Biochemist: The target is the twitching motility protein PilT from Mycobacteriales, possibly just one domain of it: MVGYVDVRAYAELNEFVELQARGLTVRRPFRSHQTVKDVLEAMGIPHTEVDLILVNGDPADFSYRPVAGDRIAAYPMFEALDIGSTARLRPAPLRNPRFVVDVNLGQLARLLRLLGFDTRWSSAADDPTLADISLGEQRILLTRDRGLLKRRAITHGLFVHSQHPEEQALEVLRRLDLNGRLAPLSRCLRCNGELAAVSKDEVIGQLEPLTRRYYESFSRCFGCGRIYWPGSHHARLVRLVERLRDQLTTST

The starting design is a 63-residue minibinder: DEELEKRVEDAFKRILRALASEYEKMMEQADGEAGKEKIDKLYKILHEATNELREDVHGALFG

Predicted starting complex, target first:
Amino acid sequence: MVGYVDVRAYAELNEFVELQARGLTVRRPFRSHQTVKDVLEAMGIPHTEVDLILVNGDPADFSYRPVAGDRIAAYPMFEALDIGSTARLRPAPLRNPRFVVDVNLGQLARLLRLLGFDTRWSSAADDPTLADISLGEQRILLTRDRGLLKRRAITHGLFVHSQHPEEQALEVLRRLDLNGRLAPLSRCLRCNGELAAVSKDEVIGQLEPLTRRYYESFSRCFGCGRIYWPGSHHARLVRLVERLRDQLTTST
Amino acid sequence: DEELEKRVEDAFKRILRALASEYEKMMEQADGEAGKEKIDKLYKILHEATNELREDVHGALFG
């Protein structure tokens, strides 16, 4: 059986909707076995981007089965709206979000690690592996693949619209309101492990001779054991962090 | 590729050891304190540049 419902996407959800339908109520067909989740995804909206669904003005979950003539409104995550926690489709955002990043977004993963976020990435991860990590470790999946986000197993994910790594990082941080949660230079860019200060004496046998000569302050990654010090590369990373912070305060 | 990443890291370690060896030779042959200061400045620059390249190569190939 085929019925029709009226659907409207709000705010950034319109970026997934056909251009001529953006900001408008659209009449959508549905079959009797379909849920509101299925209807939204059929029009291009990944369920992981949706934070609130209203059906005829009342909150509904993803499993709601539409009735012909229903008015459906879908909203993304809102930071500044007073809608109460019981109206949201999922618990409040994690206070310390953790990420898993699609294979082709490795530079985004490095930037998120630079900014202090626990971010898993592997050049070898396939879609089932990404989904398993996202679900099993409660990590927000970041990808540019809408098909990946529509998988039934994915419950926490964001579509990354920007094509350039610095813009991608800013997009994620703004969407999740994380500009106040940065811990720059606290994580290893190579392995995602935590960094901690160590004395020169603790690591002196591991230092190359000129490193030992020129530097007195060191950190160690507790994930991979790599030793870091404040050289010119570190100075470049500090400047990158400051540039990103400045851009987070700029409206786009 | 873990094997390629290891080989690249090993190559940079060899370069860093070679720089240290040449530094010692140059310091032994330096003409006074002014000469030693120039050599020290040169090798600090080379050491920094090598480590910057090491990180840039890793980011380009394995990031």

Where do they meet?

Structural biologist: The structures and binding effects here are all computed, with nothing measured in an assay. Binder helices 1 and 2 lie against target residues E208 to Y215, and helix 2 continues past the target's S232, H233, R236 and R190. Every residue I mention above 100 is the target's; the rest are the binder's.

Biochemist: Any binding penalty from Y23D?

Structural biologist: Yes, a large predicted penalty. Y23, on helix 1, rests against target L210 and R213 and hydrogen-bonds to R213. The variant cannot be placed reliably on the target, but a short, charged aspartate is presumably a poor cover for leucine.

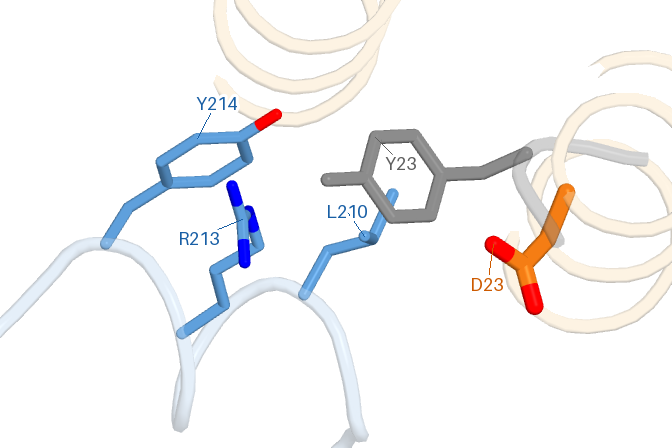
Y23D is overlaid on the earlier pose, with the old side chain gray, the new one orange, and target L210, R213 and Y214 blue. Each close-up shows one of several predicted models, with close polar atoms joined by dashes; the discussion ignores those that don't recur across predictions.

Biochemist: G59F: keep or toss, binding-wise?

Structural biologist: Keep; predicted binding improves, making this the running best. G59, on helix 2, only grazes target Q107 and R110, whereas phenylalanine lies against R110 and L189. The ring probably buries nonpolar surface that glycine leaves open.

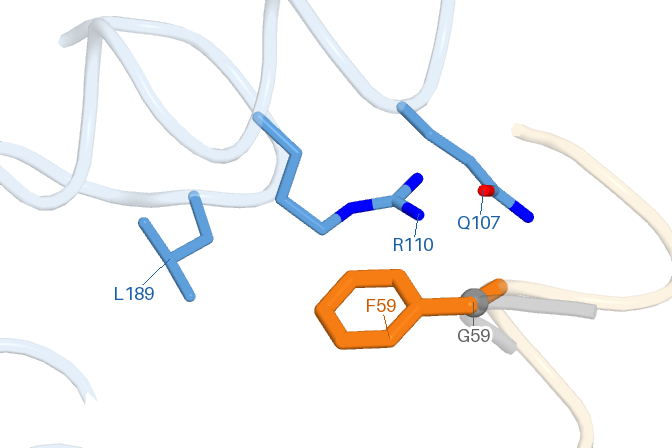
G59F is shown with target Q107, R110 and L189.

Biochemist: Suppose K44A and F62Y are present. Does this become a poorer binder?

Structural biologist: Yes, a poorer one, as modelled. Both sit on helix 2. A44 retains lysine's packing and backbone hydrogen bond with target Y214, while Y62 settles against W121, which F62 hardly reaches. Binder H47 gains contact with Y214, and E48 trades packing for hydrogen bonds at S232. These contacts don't explain the loss, and neither substitution can be singled out.

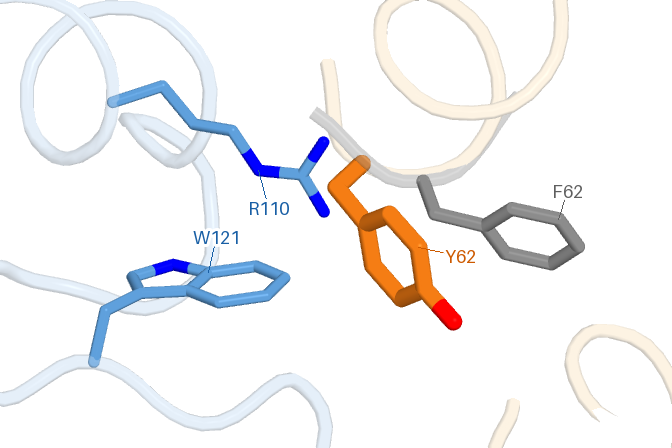
F62Y is shown with target R110 and W121, the old binder overlaid on the new pose.

Biochemist: Is the variant with R17H and N51W a gain or a loss for binding?

Structural biologist: Seemingly a loss, by prediction. On helix 1, R17's salt bridge and packing with target E208 give way to a hydrogen bond. On helix 2, residue 51 meets W229 either way. Losing the charge pair may hurt, but so may tryptophan's bulk.

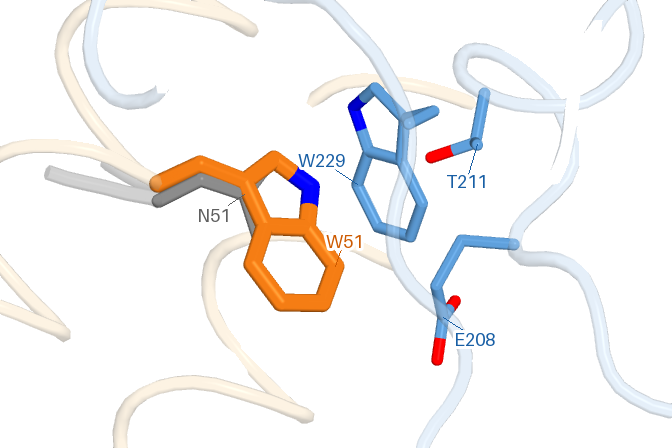
N51W is shown with target E208, T211 and W229.

Biochemist: Say what K44W does to the interaction.

Structural biologist: It greatly loosens the predicted interaction. K44 lies along target Y214 and makes a backbone hydrogen bond with it. With tryptophan, no dependable pose emerges, so I can only infer that a broad, rigid ring fits badly there.

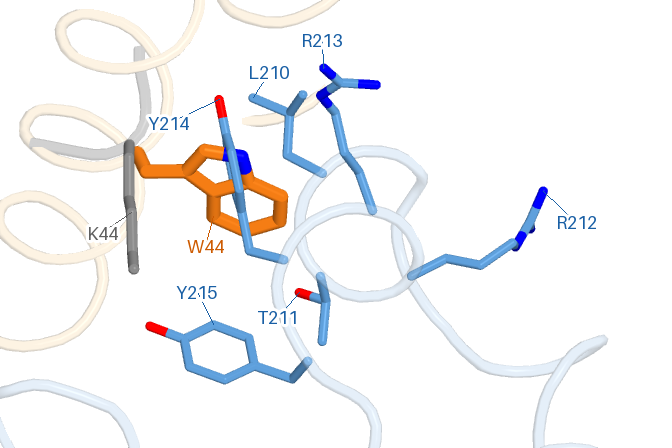
K44W is overlaid on the earlier pose beside target residues L210 to Y215.

Biochemist: Does the Y23Q variant outperform the running best at binding?

Structural biologist: No, it is predicted to underperform badly. Glutamine hydrogen-bonds to target Y214, and binder A20 now reaches L210, but tyrosine's contacts with L210 and R213 disappear. Together with Y23D, this suggests that a smaller polar group cannot replace the ring.

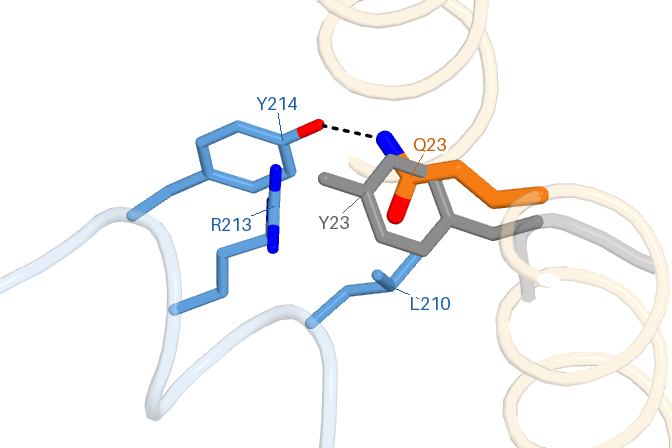
Y23Q is shown with target L210, R213 and Y214.

Biochemist: Any binding penalty from A20I?

Structural biologist: Yes, a heavy one is predicted. A20, on helix 1, sits against target P209; isoleucine touches both P209 and L210. Despite the added contact, its branched side chain may crowd a spot where the helices need to approach closely.

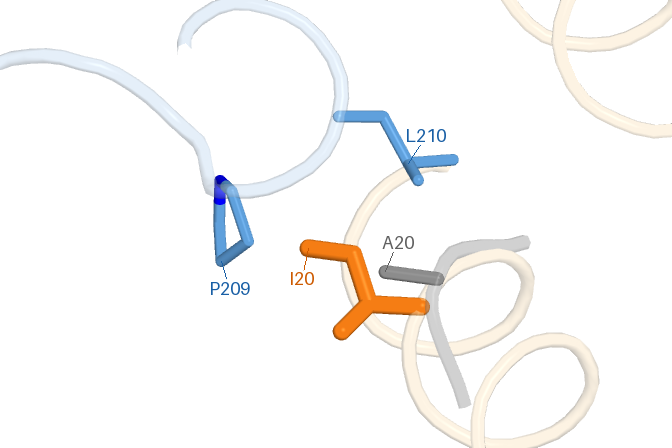
A20I is shown with target P209 and L210.

Biochemist: E52I: keep or toss?

Structural biologist: Either; computed binding is essentially unaffected, so E52 stays. On helix 2, glutamate hydrogen-bonds to target S232 and leans on S232 and H233. Isoleucine preserves the packing without the bond, while binder E48 gains a hydrogen bond to S232, possibly compensating.

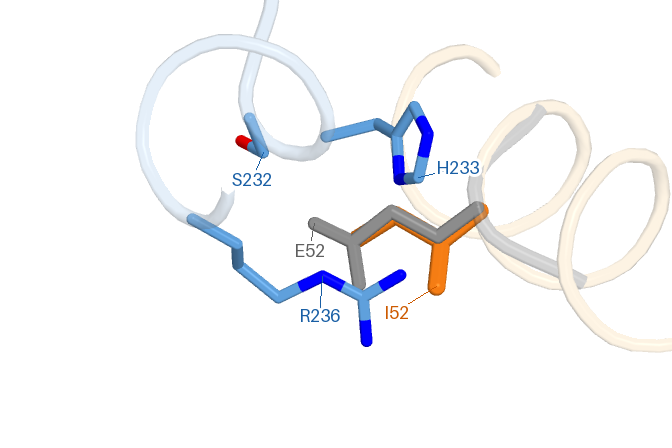
E52I is shown with target S232, H233 and R236.

Biochemist: Suppose E52L is present instead. Is the binder poorer?

Structural biologist: No, it is expected to be about as good, and the running best stands. Leucine also loses the hydrogen bond while staying against target S232 and H233. Binder E48 adds contacts with Y215, G231 and the S232 backbone. Glutamate's own bond appears dispensable.

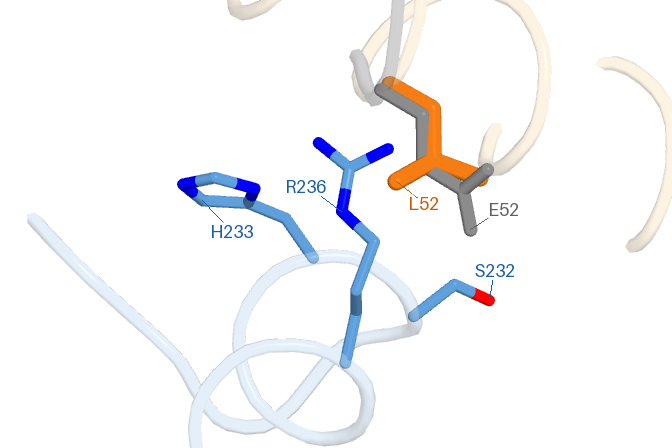
E52L is shown with target S232, H233 and R236.

Biochemist: Is L19F with E52V a gain or a loss?

Structural biologist: Seemingly neither; a predicted wash, and neither carries forward. Residue 19, on helix 1, only skims target L210 as leucine or phenylalanine. Valine keeps the packing against S232 and H233, with binder E48 again supplying a hydrogen bond to S232. Position 52 looks tolerant.

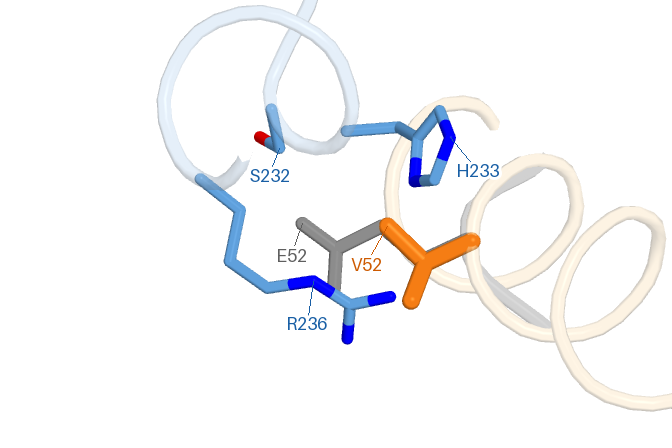
E52V is shown with target S232, H233 and R236.

Biochemist: Say what K13S and K44R together do to the interaction.

Structural biologist: Nothing notable; the modelled interaction holds, and the running best is unchanged. Residue 13, on helix 1, scarcely reaches target E208 in either form. R44 preserves the packing and backbone hydrogen bond with Y214, plausibly because arginine, like lysine, is long and flexible.

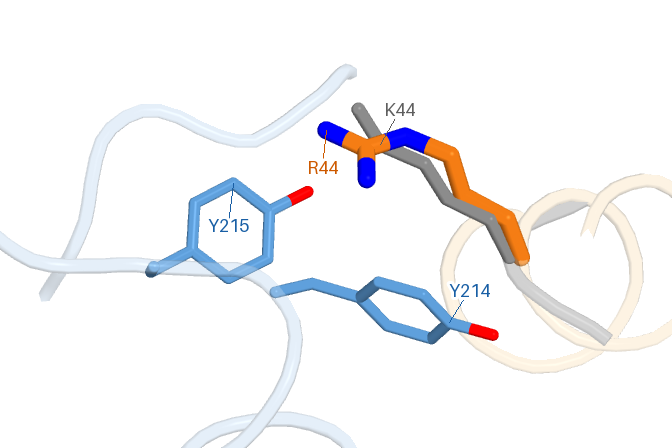
K44R is shown with target Y214 and Y215.

Biochemist: Does the Y43F variant outperform the running best?

Structural biologist: Yes, it outperforms in predicted binding, so Y43F joins G59F. On helix 2, Y43 only brushes target L210 and Y214, while phenylalanine rests properly against L210. Removing the hydroxyl probably lets the ring settle onto leucine without burying a polar group.

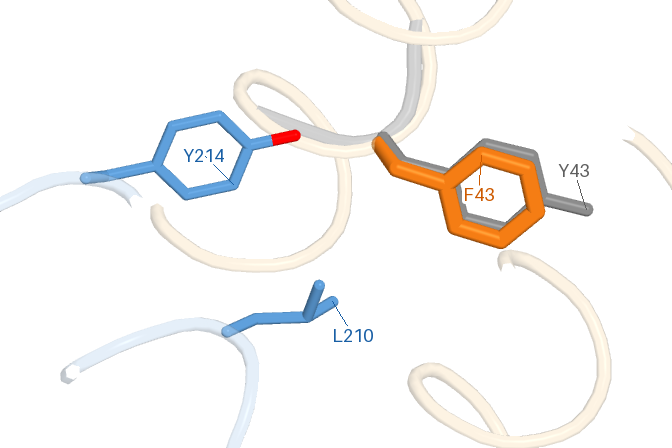
Y43F is shown with target L210 and Y214.

Biochemist: Any binding penalty from H47T?

Structural biologist: Yes, a large one in the prediction. H47, on helix 2, fits against target L210 and T211 and hydrogen-bonds to T211. Threonine touches L210 and Y214 but loses T211. Binder K44 and E48 also lose their hydrogen bonds to Y214 and Y215, respectively. New contacts, including a bond from N51 to T211, apparently cannot make up for the shorter side chain.

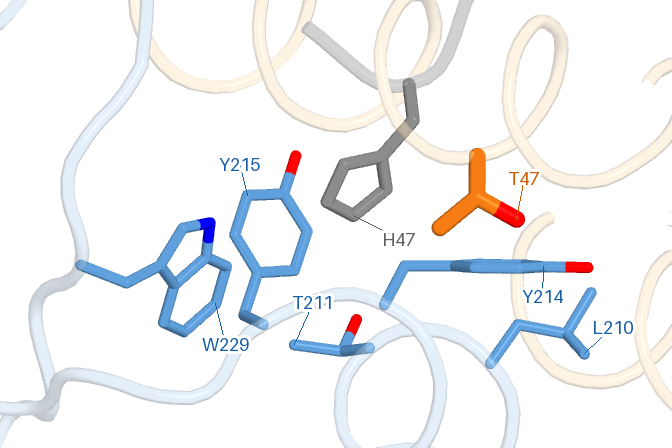
H47T is shown with target L210, T211, Y214, Y215 and W229.

Biochemist: F43L: keep or toss?

Structural biologist: Toss; predicted binding worsens. Phenylalanine's packing against target L210 dwindles to glancing contact with L210 and Y214. Being hydrophobic seems insufficient here, and the ring's reach probably matters too.

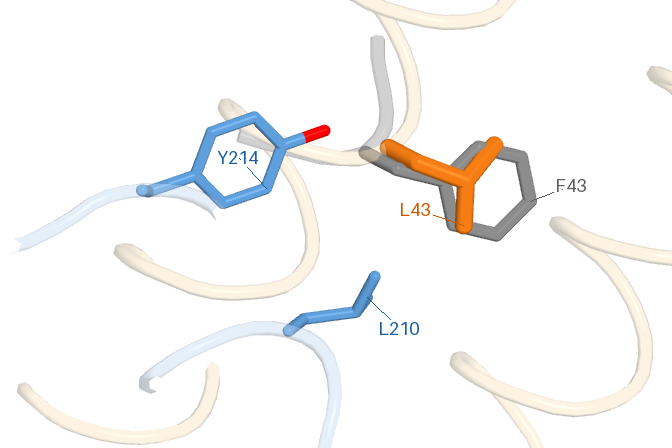
F43L is shown with target L210 and Y214.

Biochemist: Suppose E55N is present. Does the binder become poorer?

Structural biologist: Yes, far poorer, as computed. E55, on helix 2, forms a salt bridge with target R190 and contacts H233. Asparagine retains H233 but offers R190 only a hydrogen bond. Although binder R54 no longer sits near the like charge of R190, losing the charge pair likely outweighs that relief.

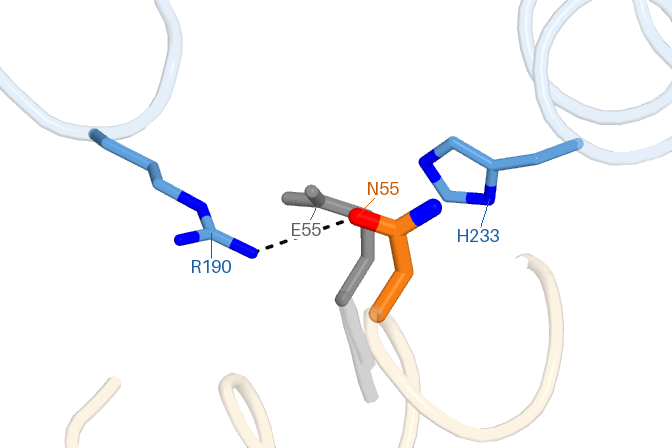
E55N is shown with target R190 and H233.

Biochemist: Is the H47Q variant a gain or a loss, in your view?

Structural biologist: A predicted loss. Glutamine touches target L210 and Y214 and hydrogen-bonds to Y215, giving up histidine's hold on T211. Binder F59 also exchanges L189 for Q107. Both replacements at 47 lose T211, suggesting that histidine's shape and bonding geometry suit that threonine.

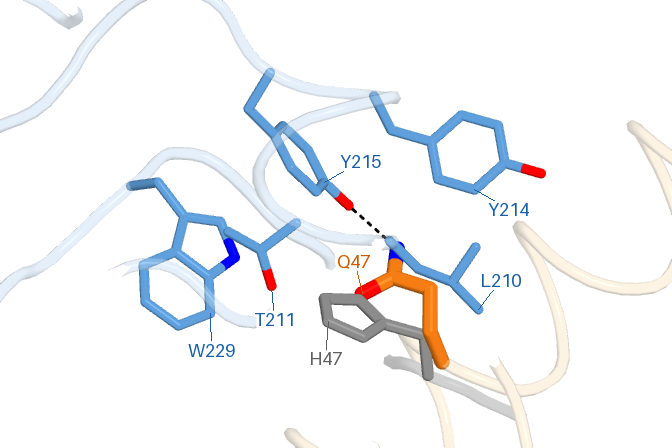
H47Q is shown with target L210, T211, Y214, Y215 and W229.

Biochemist: Say what K13S with E48D does to the interaction.

Structural biologist: The pair tightens the predicted interaction, and both carry forward. Residue 13 still hardly meets target E208. On helix 2, the shorter D48 keeps the hydrogen bond to Y215 but leaves S232. Binder K44 now hydrogen-bonds to Y215, H47 rests against it, and E52 shifts its packing from S232 to R236. A closer fit around Y215 may be the reason, though no variant isolates either substitution.

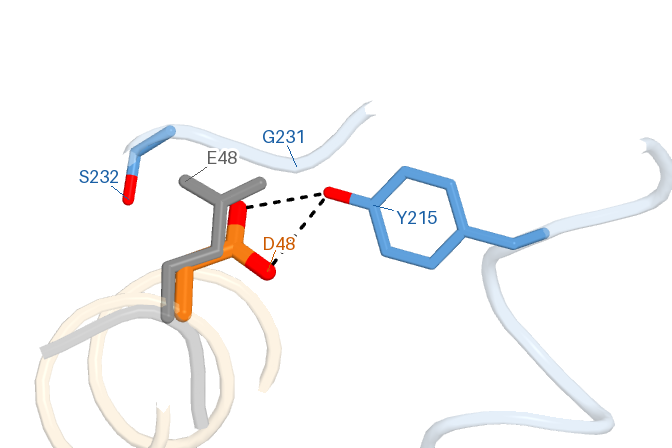
E48D is shown with target Y215, G231 and S232.

Biochemist: Does the E52Q variant outperform the running best?

Structural biologist: No, they are predicted to bind alike, so E52 remains. Glutamine loses the salt bridge to target R236 and the hydrogen bond to S232, but bonds to H233 and still lies against H233 and R236. Binder S13 gains a hydrogen bond to E208. Charge at 52 seems optional.

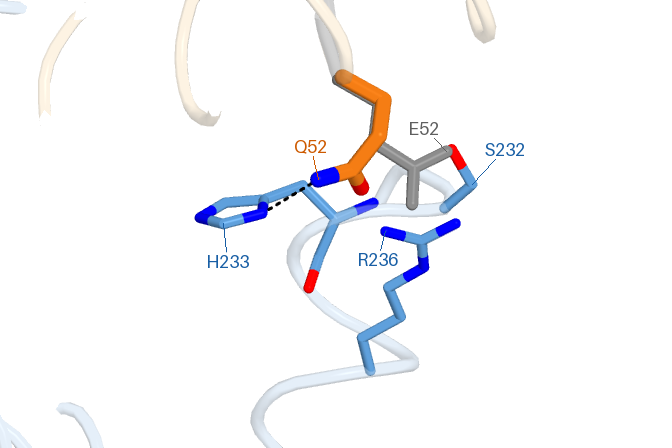
E52Q is shown with target S232, H233 and R236.

Biochemist: Which design is best overall?

Structural biologist: The one carrying K13S, Y43F, E48D and G59F, predicted to bind far better than the start: DEELEKRVEDAFSRILRALASEYEKMMEQADGEAGKEKIDKLFKILHDATNELREDVHFALFG

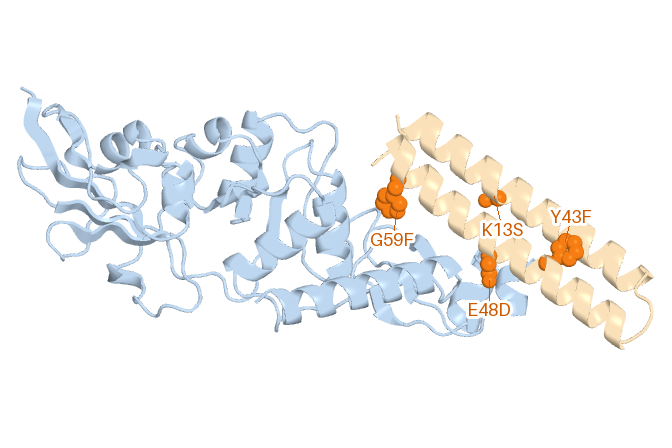
The final complex shows the target in pale blue and the binder in pale orange, with side chains that differ from the start as orange spheres.

Biochemist: What does this target want from a binder?

Structural biologist: The predictions favor rings around target L210: tyrosine at binder position 23, phenylalanine at 43, and histidine at 47, which also bonds to T211. They favor a small alanine at 20 against P209, glutamate at 55 opposite R190, and phenylalanine at 59 over R110 and L189. Around Y214 and Y215, they support a flexible lysine or perhaps arginine at 44, and aspartate at 48, at least alongside S13.

Binder E9, R17, D40 and D56 form modelled salt bridges with R190, E208, R213 and R236, respectively, though their individual worth is untested. Position 52 accepts polar and nonpolar side chains. The predictions argue against bulk at 20, tryptophan at 44, smaller polar residues at 23 or 47, leucine or tyrosine at 43, and a short, neutral side chain at 55.